Scientist: The target is an antirestriction protein from an unclassified Paraburkholderia, possibly just one domain: MARKKPAGIVAKLVPESRRLRFLPKMLGKFLWPVAENLVYSCAAKLSPEYAHGAWNFYELSNGSFYLAPRAPERMTLRIEGNQFDSTMSADAAGITISLFVLNRLIWTIHEQGGNYDPQVEQYYALREYAKQHAEGGLILRAID

The starting binder is a nanobody: EVQLVESGGGLVQAGGSLRLSCVASGIDLSKHLVAWYRQPPGNERDWVATIMGDLTAYADSVKGRFTVSRDNAKNTLYLQMNSLEPEDTATYYCWDANSEIWGQGTLVTVSS

The predicted pose of the binder on its target:
């Protein structure tokens, strides 16, 4: 009897009308501003093509999320700690940056003695989405 | 017992500067998510700035003018406010997310 595969994880673009409430929903009332700022600073640090423009927010059907730049369409990420220097779509770069940010938040909350379990769940749920992504190999190598 | 005590408010001319302090007892501020909020007269509390570890964030209305920092030896959080405008007039509160405790507030009045 053939086993039916589970449905894939779906990413939905968060519409402009819901953006102000989205990150507070995903990260809580107080954590979201540091998380968002960290996304932008991480992008600037890791990518020479980062243009400081608008970002899309994506909600995942498995409860996680990510942010991705609207432009440029392709970005080079340079991550010396992992000896990674490759070009990928802005969507894949956004997922990669979002994974780095969630990991940084986990470590920072851990140092505070706080409850980082929600962010660990978000990290691994986003990582599951990355596995099915067309550029999943690049994303997973970048965060290795 | 957790306690947060703000100080440093006062009357200042537009364009001037003030530094607010938030002294904590019963917690180690250096490892907490701590935020500054402000409540303009007759309005709700608005978020101003957050610090968690070495991570910071600012409301758009204060970016480039306000800086949040801390002194670990004194268990004190600071808000350096430069280029003050009359719209910055408010009672400023320190808030600790872990304990959900507010300070009593310190009043800042910016005159034109």
């Amino acid at each position: 009897m053939a086993r039916k595969k589970p449905a894939g994880i779906v990413a939905k673009l968060v519409p402009e009308s819901r953006r102000l409430r989205f990150l507070p929903k995903m990260l809580g009332k107080f954590l979201w501003p540091v998380a968002e700022n960290l996304v932008y600073s991480c992008a600037a640090k890791l990518s020479p093509e980062y243009a400081h423009g608008a970002w899309n927010f994506y909600e995942l059907s498995n409860g996680s999320f990510y942010l991705a730049p609207r432009a440029p369409e392709r970005m080079t990420l340079r991550i010396e700690g992992n000896q990674f220097d490759s070009t990928m779509s802005a969507d894949a770069a956004g997922i990669t940056i979002s994974l780095f940010v969630l990991n940084r938040l986990i470590w920072t909350i851990h140092e505070q003695g706080g409850n980082y379990d929600p962010q660990v769940e978000q990290y691994y749920a986003l990582r599951e989405y990355a596995k099915q992504h067309a550029e999943g190999g690049l994303i997973l190598r970048a965060i290795d | 017992e957790v306690q947060l005590v703000e100080s440093g408010g006062g009357l200042v001319q537009a364009g001037g500067s003030l530094r607010l302090s938030c002294v904590a007892s019963g917690i180690d501020l250096s490892k907490h998510l701590v935020a500054w909020y402000r409540q303009p007269p007759g309005n709700e509390r608005d978020w101003v700035a957050t610090i968690m570890g070495d991570l910071t964030a600012y409301a758009d209305s204060v970016k480039g003018r306000f800086t949040v920092s801390r002194d670990n030896a004194k268990n004190t959080l600071y808000l350096q406010m430069n280029s003050l405008e009359p719209e910055d007039t408010a009672t400023y509160y320190c808030w600790d997310a872990n304990s959900e405790i507010w300070g009593q507030g310190t009043l800042v009045t910016v005159s034109s």

What is the site like?

Colleague: It is largely helical and hydrophobic. With both chains numbered sequentially, the binder's Leu33 and Trp95 meet target Phe30, while Trp47, Thr50, Leu55 and Ala57 cover target Pro33, Val34 and Leu38. Binder Met52 touches target Leu31, Thr108 and Ile109, and binder Asp54 forms a salt bridge with target Arg104. All structures and binding changes here are computed, with no measurement to confirm them.

Scientist: What does the first round's mutation, Thr50 to Tyr in the binder's CDR2, do?

Colleague: Predicted binding is reduced. Threonine rests against target Val34, whereas the tyrosine variant has no reliable placement. The ring may be too bulky here.

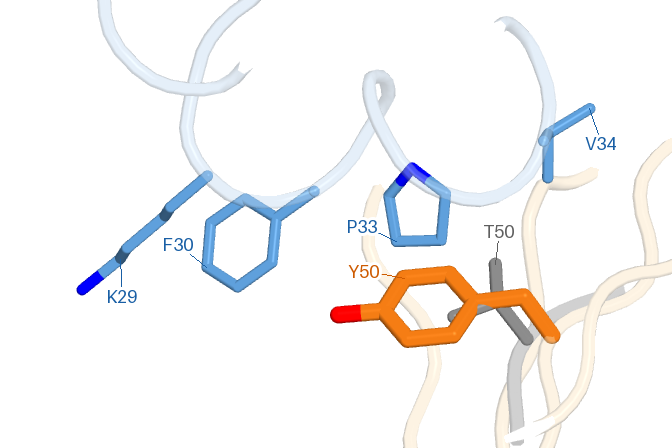
Thr50 to Tyr near target Phe30, Pro33 and Val34, with the old side chain gray, the new one orange and target residues blue. Here and below, any dashes link polar atoms that lie close in one sampled model; a bond that most other predictions lack is treated as absent in the text.

Scientist: And Thr50 to Ile, with Trp95 to Tyr in CDR3?

Colleague: This is expected to be a stronger binder, and becomes the current lead. Ile50 adds target Pro33 to the Val34 contact, Tyr95 stays on target Phe30, and binder Trp47 gains target Trp32. Replacing threonine's hydroxyl with hydrocarbon plausibly suits this nonpolar patch, though either mutation could be responsible.

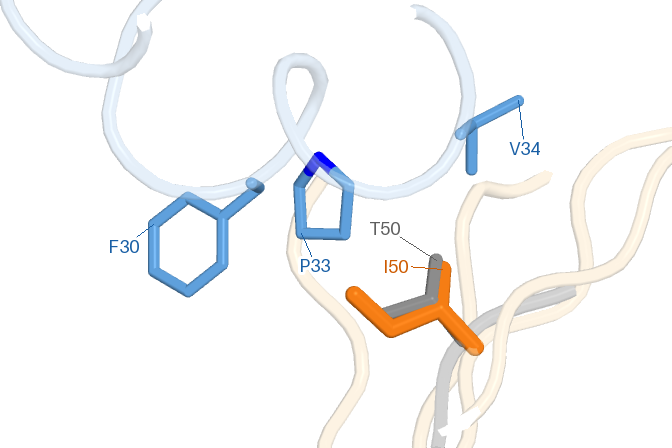
Thr50 to Ile beside target Phe30, Pro33 and Val34.

Scientist: Next come Leu55 to Arg and Ala57 to Ser, both in CDR2.

Colleague: Predicted binding is greatly reduced, and the model cannot place the binder confidently. In the current lead, Leu55 lies against target Val34, Leu38, Arg104 and Thr108, and Ala57 against Pro33 and Val34. Both replacements bring polarity to hydrophobic contacts, and target Arg104 might repel the new arginine.

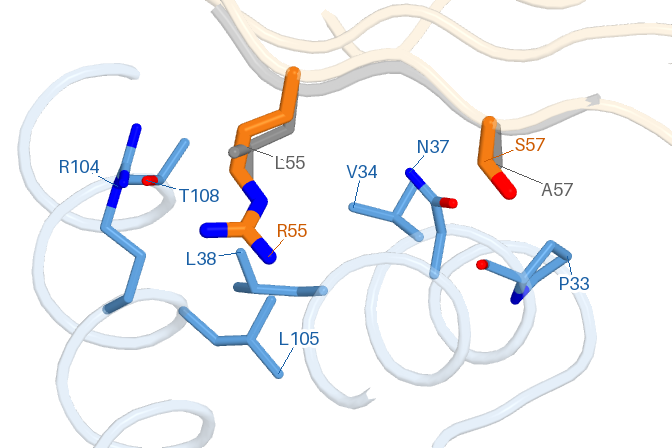
Leu55 to Arg and Ala57 to Ser, overlaid on the earlier pose near target Val34, Leu38 and Arg104.

Scientist: What about Leu29 to Ile in CDR1, Leu55 to Gln and Tyr95 to Trp?

Colleague: A much weaker binder is expected, with no dependable pose. Leu29 has no consistent target contact, and Trp95 restores a starting residue. I suspect the polar amide of Gln55 beside target Val34 and Leu38, but this combination cannot establish that.

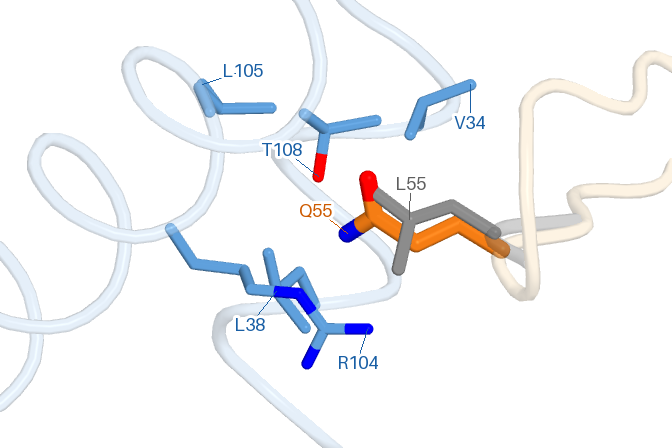
Leu55 to Gln, overlaid on the earlier pose near target Val34, Leu38 and Thr108.

Scientist: Suppose Leu55 to Gln and Tyr95 to Trp come with Ile50 to Thr.

Colleague: Predicted binding is again sharply reduced, and the placement is uncertain. This is simply the starting design with Gln55. Since Thr50 and Trp95 both contact the target in that design, losing the hydrophobic side chain at 55 looks like a real liability.

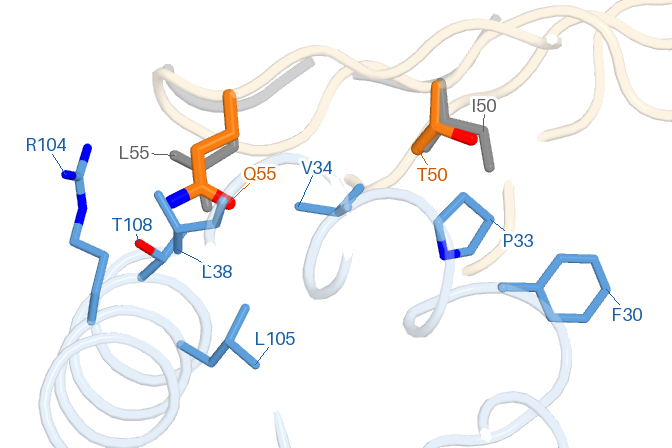
Leu55 to Gln and Ile50 to Thr, overlaid on the earlier pose near target Pro33, Val34 and Leu38.

Scientist: How does Ile50 to His fare alone?

Colleague: It is expected to be a far weaker binder. Histidine touches target Phe30 and Pro33 and hydrogen-bonds to the Phe30 backbone, but gives up Val34, while binder Trp47 loses target Trp32. The new hydrogen bond apparently cannot repay the lost hydrophobic packing.

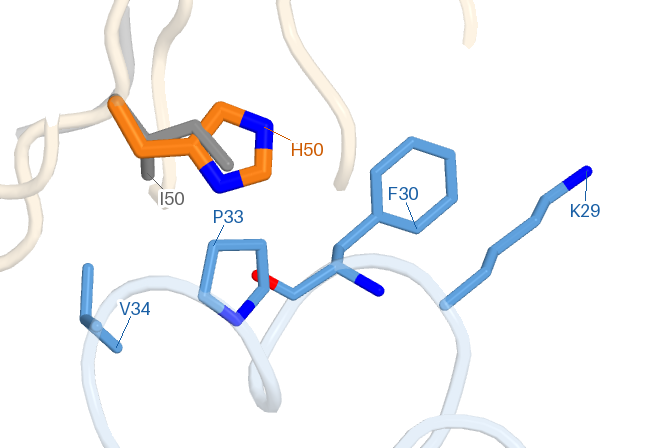
Ile50 to His beside target Phe30, Pro33 and Val34.

Scientist: The next round combines Met52 to Leu, Asp54 to Tyr and Leu55 to Met, all in CDR2.

Colleague: Predicted binding is improved, making this the current lead. Leu52 keeps target Thr108 but trades Leu31 and Ile109 for Phe30 and Val34. Met55 still covers Val34, Leu38 and Thr108. Tyr54 makes no lasting contact, so the Arg104 salt bridge seems dispensable.

Elsewhere, binder Tyr37 and Asn98 gain hydrogen bonds to the backbones of target Lys29 and Gly113, respectively, and binder Trp102 meets Lys29. Binder Thr56 loses its backbone hydrogen bond to target Asn37, and Ala57 leaves Pro33. The whole binder may settle differently, and no single mutation can be credited.

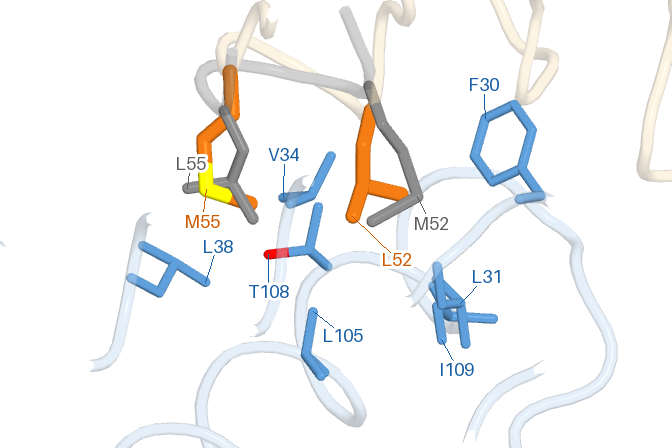
Met52 to Leu and Leu55 to Met near target Phe30, Val34, Leu38 and Thr108.

Scientist: What happens with Tyr95 to Thr?

Colleague: Predicted binding is heavily reduced. Threonine still touches target Phe30, but binder Ala35 and Leu52 lose that ring, and binder Leu33 leaves target Gln112. New contacts, including binder Tyr37 with Phe30, do not compensate. A large side chain at 95 probably helps seat Phe30 among its neighbors.

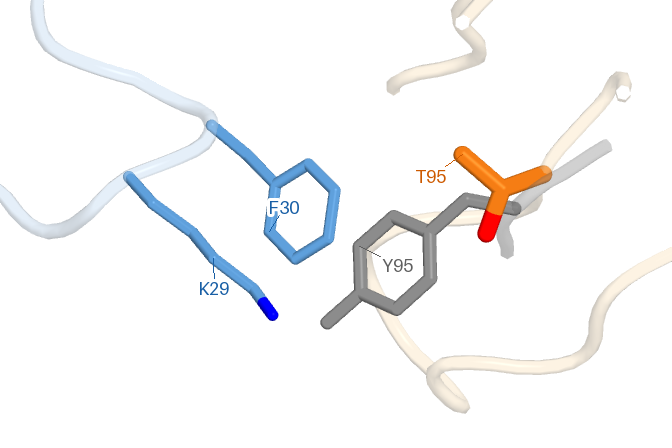
Tyr95 to Thr beside target Lys29 and Phe30.

Scientist: And Lys31 to Asn in CDR1, Gly53 to Tyr in CDR2, and Tyr95 to Leu?

Colleague: That is expected to be a weaker binder. Asn31 sits closer to target Gln112 than lysine does, Tyr53 only grazes target Thr108, and Leu95 keeps Phe30. Some contacts return, but binder Ala35 again loses Phe30, and Tyr37 loses its hydrogen bond to Lys29. That fits a preference for an aromatic at 95, although the other mutations may contribute.

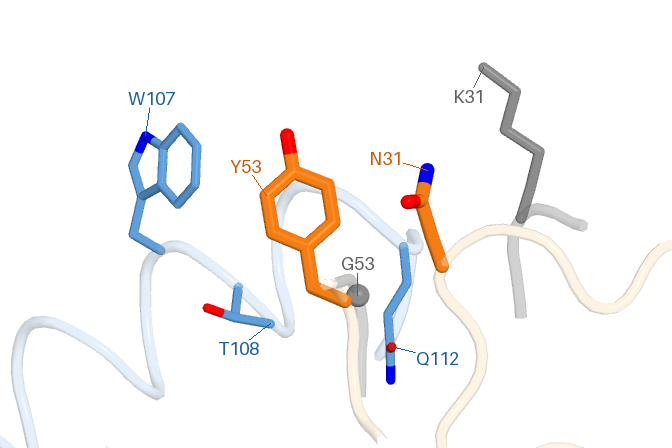
Gly53 to Tyr and Lys31 to Asn near target Trp107, Thr108 and Gln112.

Scientist: What of Leu52 to Met together with Ala97 to Val in CDR3?

Colleague: Predicted binding is strongly reduced, with no trustworthy pose. Leu52 and Ala97 both touch target Phe30 in the current lead, so either replacement could disturb the fit around it.

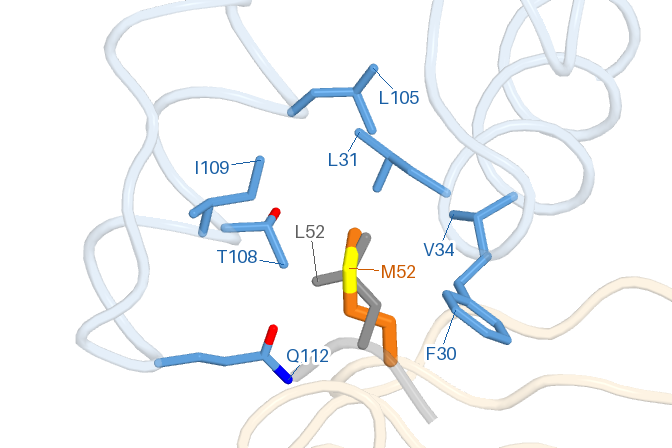
Leu52 to Met near target Phe30, Val34, Thr108 and Ile109.

Scientist: And Leu52 to Met by itself?

Colleague: A stronger binder is expected, and it becomes the current lead, retaining Tyr54 and Met55. The restored methionine keeps target Phe30, Val34 and Thr108 and adds Leu31, Leu105 and Ile109. Its longer, flexible chain seems to fill the space between the helices better. That implicates Val97 in the previous round, perhaps because it crowds Phe30.

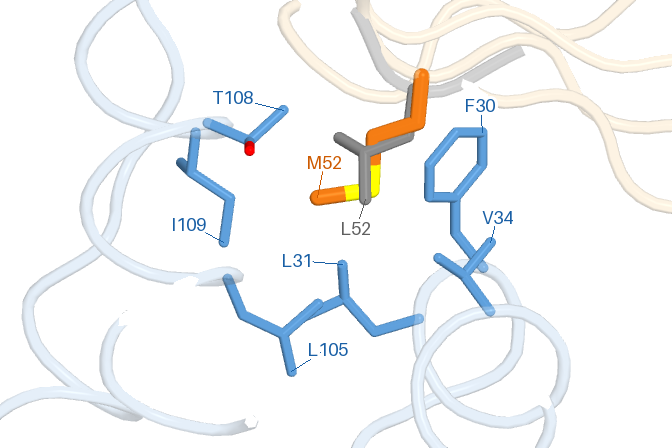
Leu52 to Met among target Phe30, Leu31, Val34, Leu105, Thr108 and Ile109.

Scientist: How about Lys31 to Ile with Ala57 to Asn?

Colleague: Predicted binding is much reduced, and no convincing pose emerges. Lys31 only skims target Gln112 and Gly113, as Ala57 does Val34 and Asn37. Such light contacts do not explain the loss.

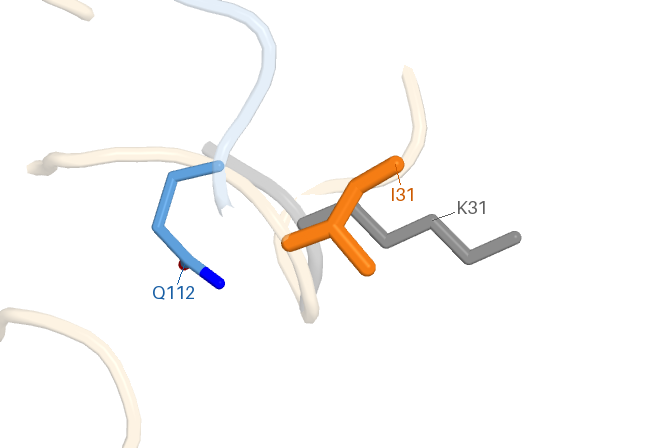
Lys31 to Ile, overlaid on the earlier pose near target Gln112.

Scientist: What does Ile50 to Arg give?

Colleague: It is expected to be a much weaker binder, and cannot be placed reliably. Ile50 now nestles against target Phe30, Pro33 and Val34, where arginine would presumably bury a bulky charge without a partner.

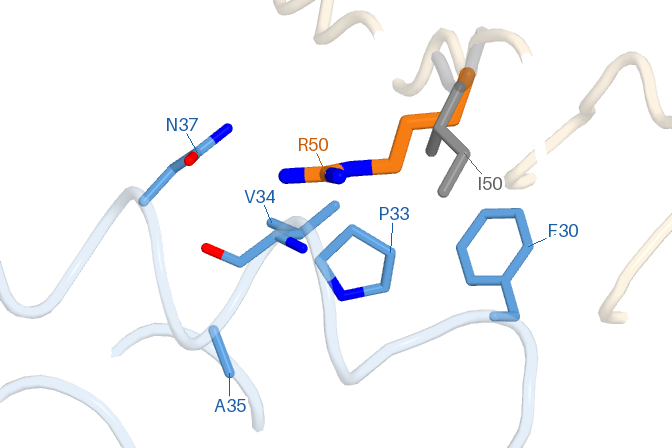
Ile50 to Arg, overlaid on the earlier pose near target Phe30, Pro33 and Val34.

Scientist: And Ile50 to Lys?

Colleague: Predicted binding is also greatly reduced, with the pose unresolved. Lysine is slimmer, but likely pays a similar price for taking a charge out of water and into that hydrophobic patch.

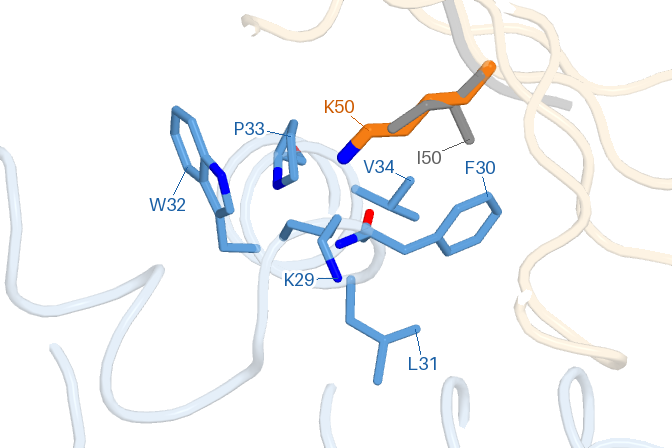
Ile50 to Lys, overlaid on the earlier pose near target Phe30, Pro33 and Val34.

Scientist: What about Ser30 to Thr in CDR1?

Colleague: Predicted binding is essentially unchanged, so serine stays. Both residues only brush target Gln112, leaving the extra methyl group little to do.

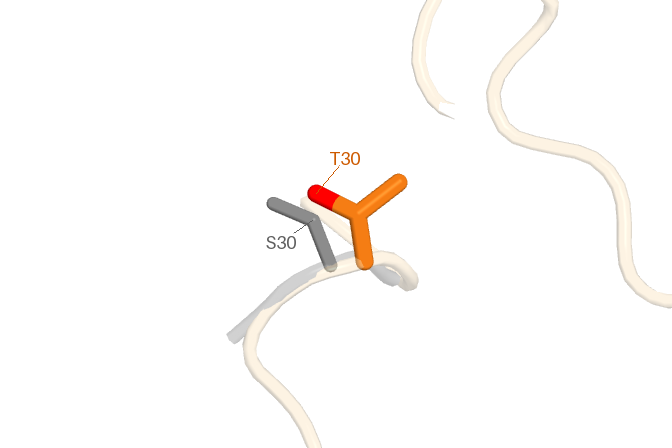
Ser30 to Thr, with no target residue close enough to be drawn.

Scientist: Now take Ile50 to Leu, Ala57 to Leu and Ala97 to Gly.

Colleague: A far weaker binder is expected, without a credible pose. Leucine branches differently from isoleucine and may fit target Phe30, Pro33 and Val34 poorly. Gly97 removes a methyl group that touches Phe30, and Leu57 adds bulk near Val34. Any of these could matter.

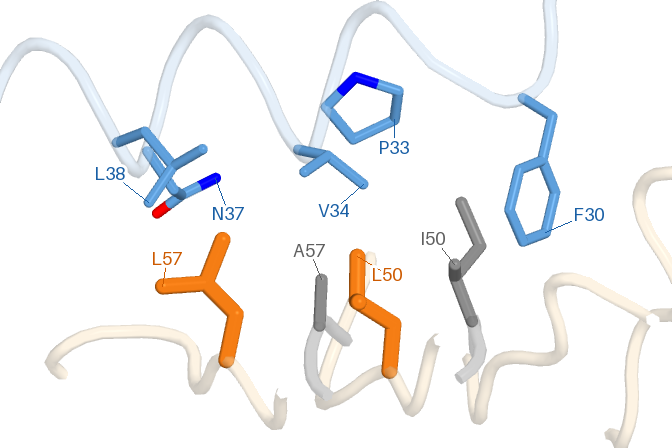
Ile50 to Leu and Ala57 to Leu near target Phe30, Pro33, Val34 and Asn37.

Scientist: And Ala57 to Leu alone?

Colleague: Predicted binding is improved, and this becomes the current lead. Leucine lies against target Val34 and Asn37, which alanine hardly reaches. That added packing apparently outweighs binder Met55 losing target Thr108. The previous round's loss therefore points to Leu50, Gly97 or both.

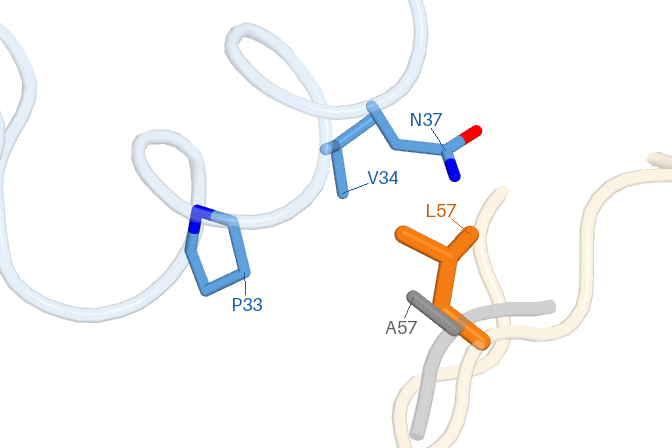
Ala57 to Leu beside target Pro33, Val34 and Asn37.

Scientist: Which design is best overall?

Colleague: That one, which carries Ile50, Tyr54, Met55, Leu57 and Tyr95. It is expected to be a far stronger binder than the starting design, and its interface is modelled with confidence.

Its sequence is: EVQLVESGGGLVQAGGSLRLSCVASGIDLSKHLVAWYRQPPGNERDWVAIIMGYMTLYADSVKGRFTVSRDNAKNTLYLQMNSLEPEDTATYYCYDANSEIWGQGTLVTVSS

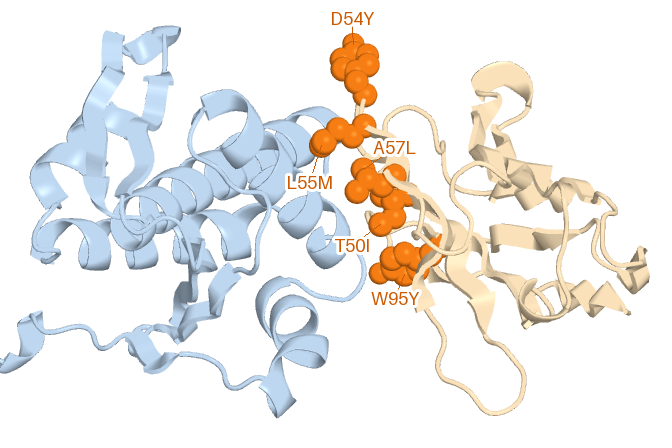
The final complex, with the target pale blue, the binder pale orange and side chains that differ from the start as orange spheres.

Scientist: So what does this target want from a binder?

Colleague: The predictions favor close hydrophobic packing around target Phe30, Pro33 and Val34. On the binder, that means compact, branched isoleucine at 50, methionine at 52 reaching toward target Leu105 and Ile109, a nonpolar chain such as methionine at 55, and leucine at 57. They also favor an aromatic at 95 and alanine at 97, which surround Phe30 together with binder Leu33 and Ala35.

Polar contacts border this core. Binder Tyr37 hydrogen-bonds to the backbone of target Lys29, binder Asn98 to those of target Gln112 and Gly113, and binder Glu44 pairs with target Arg21. The starting salt bridge from position 54 appears unnecessary.

The predictions argue against rings or positive charges at 50, polar side chains at 55, a small residue at 95 and, less certainly, any change of size at 97.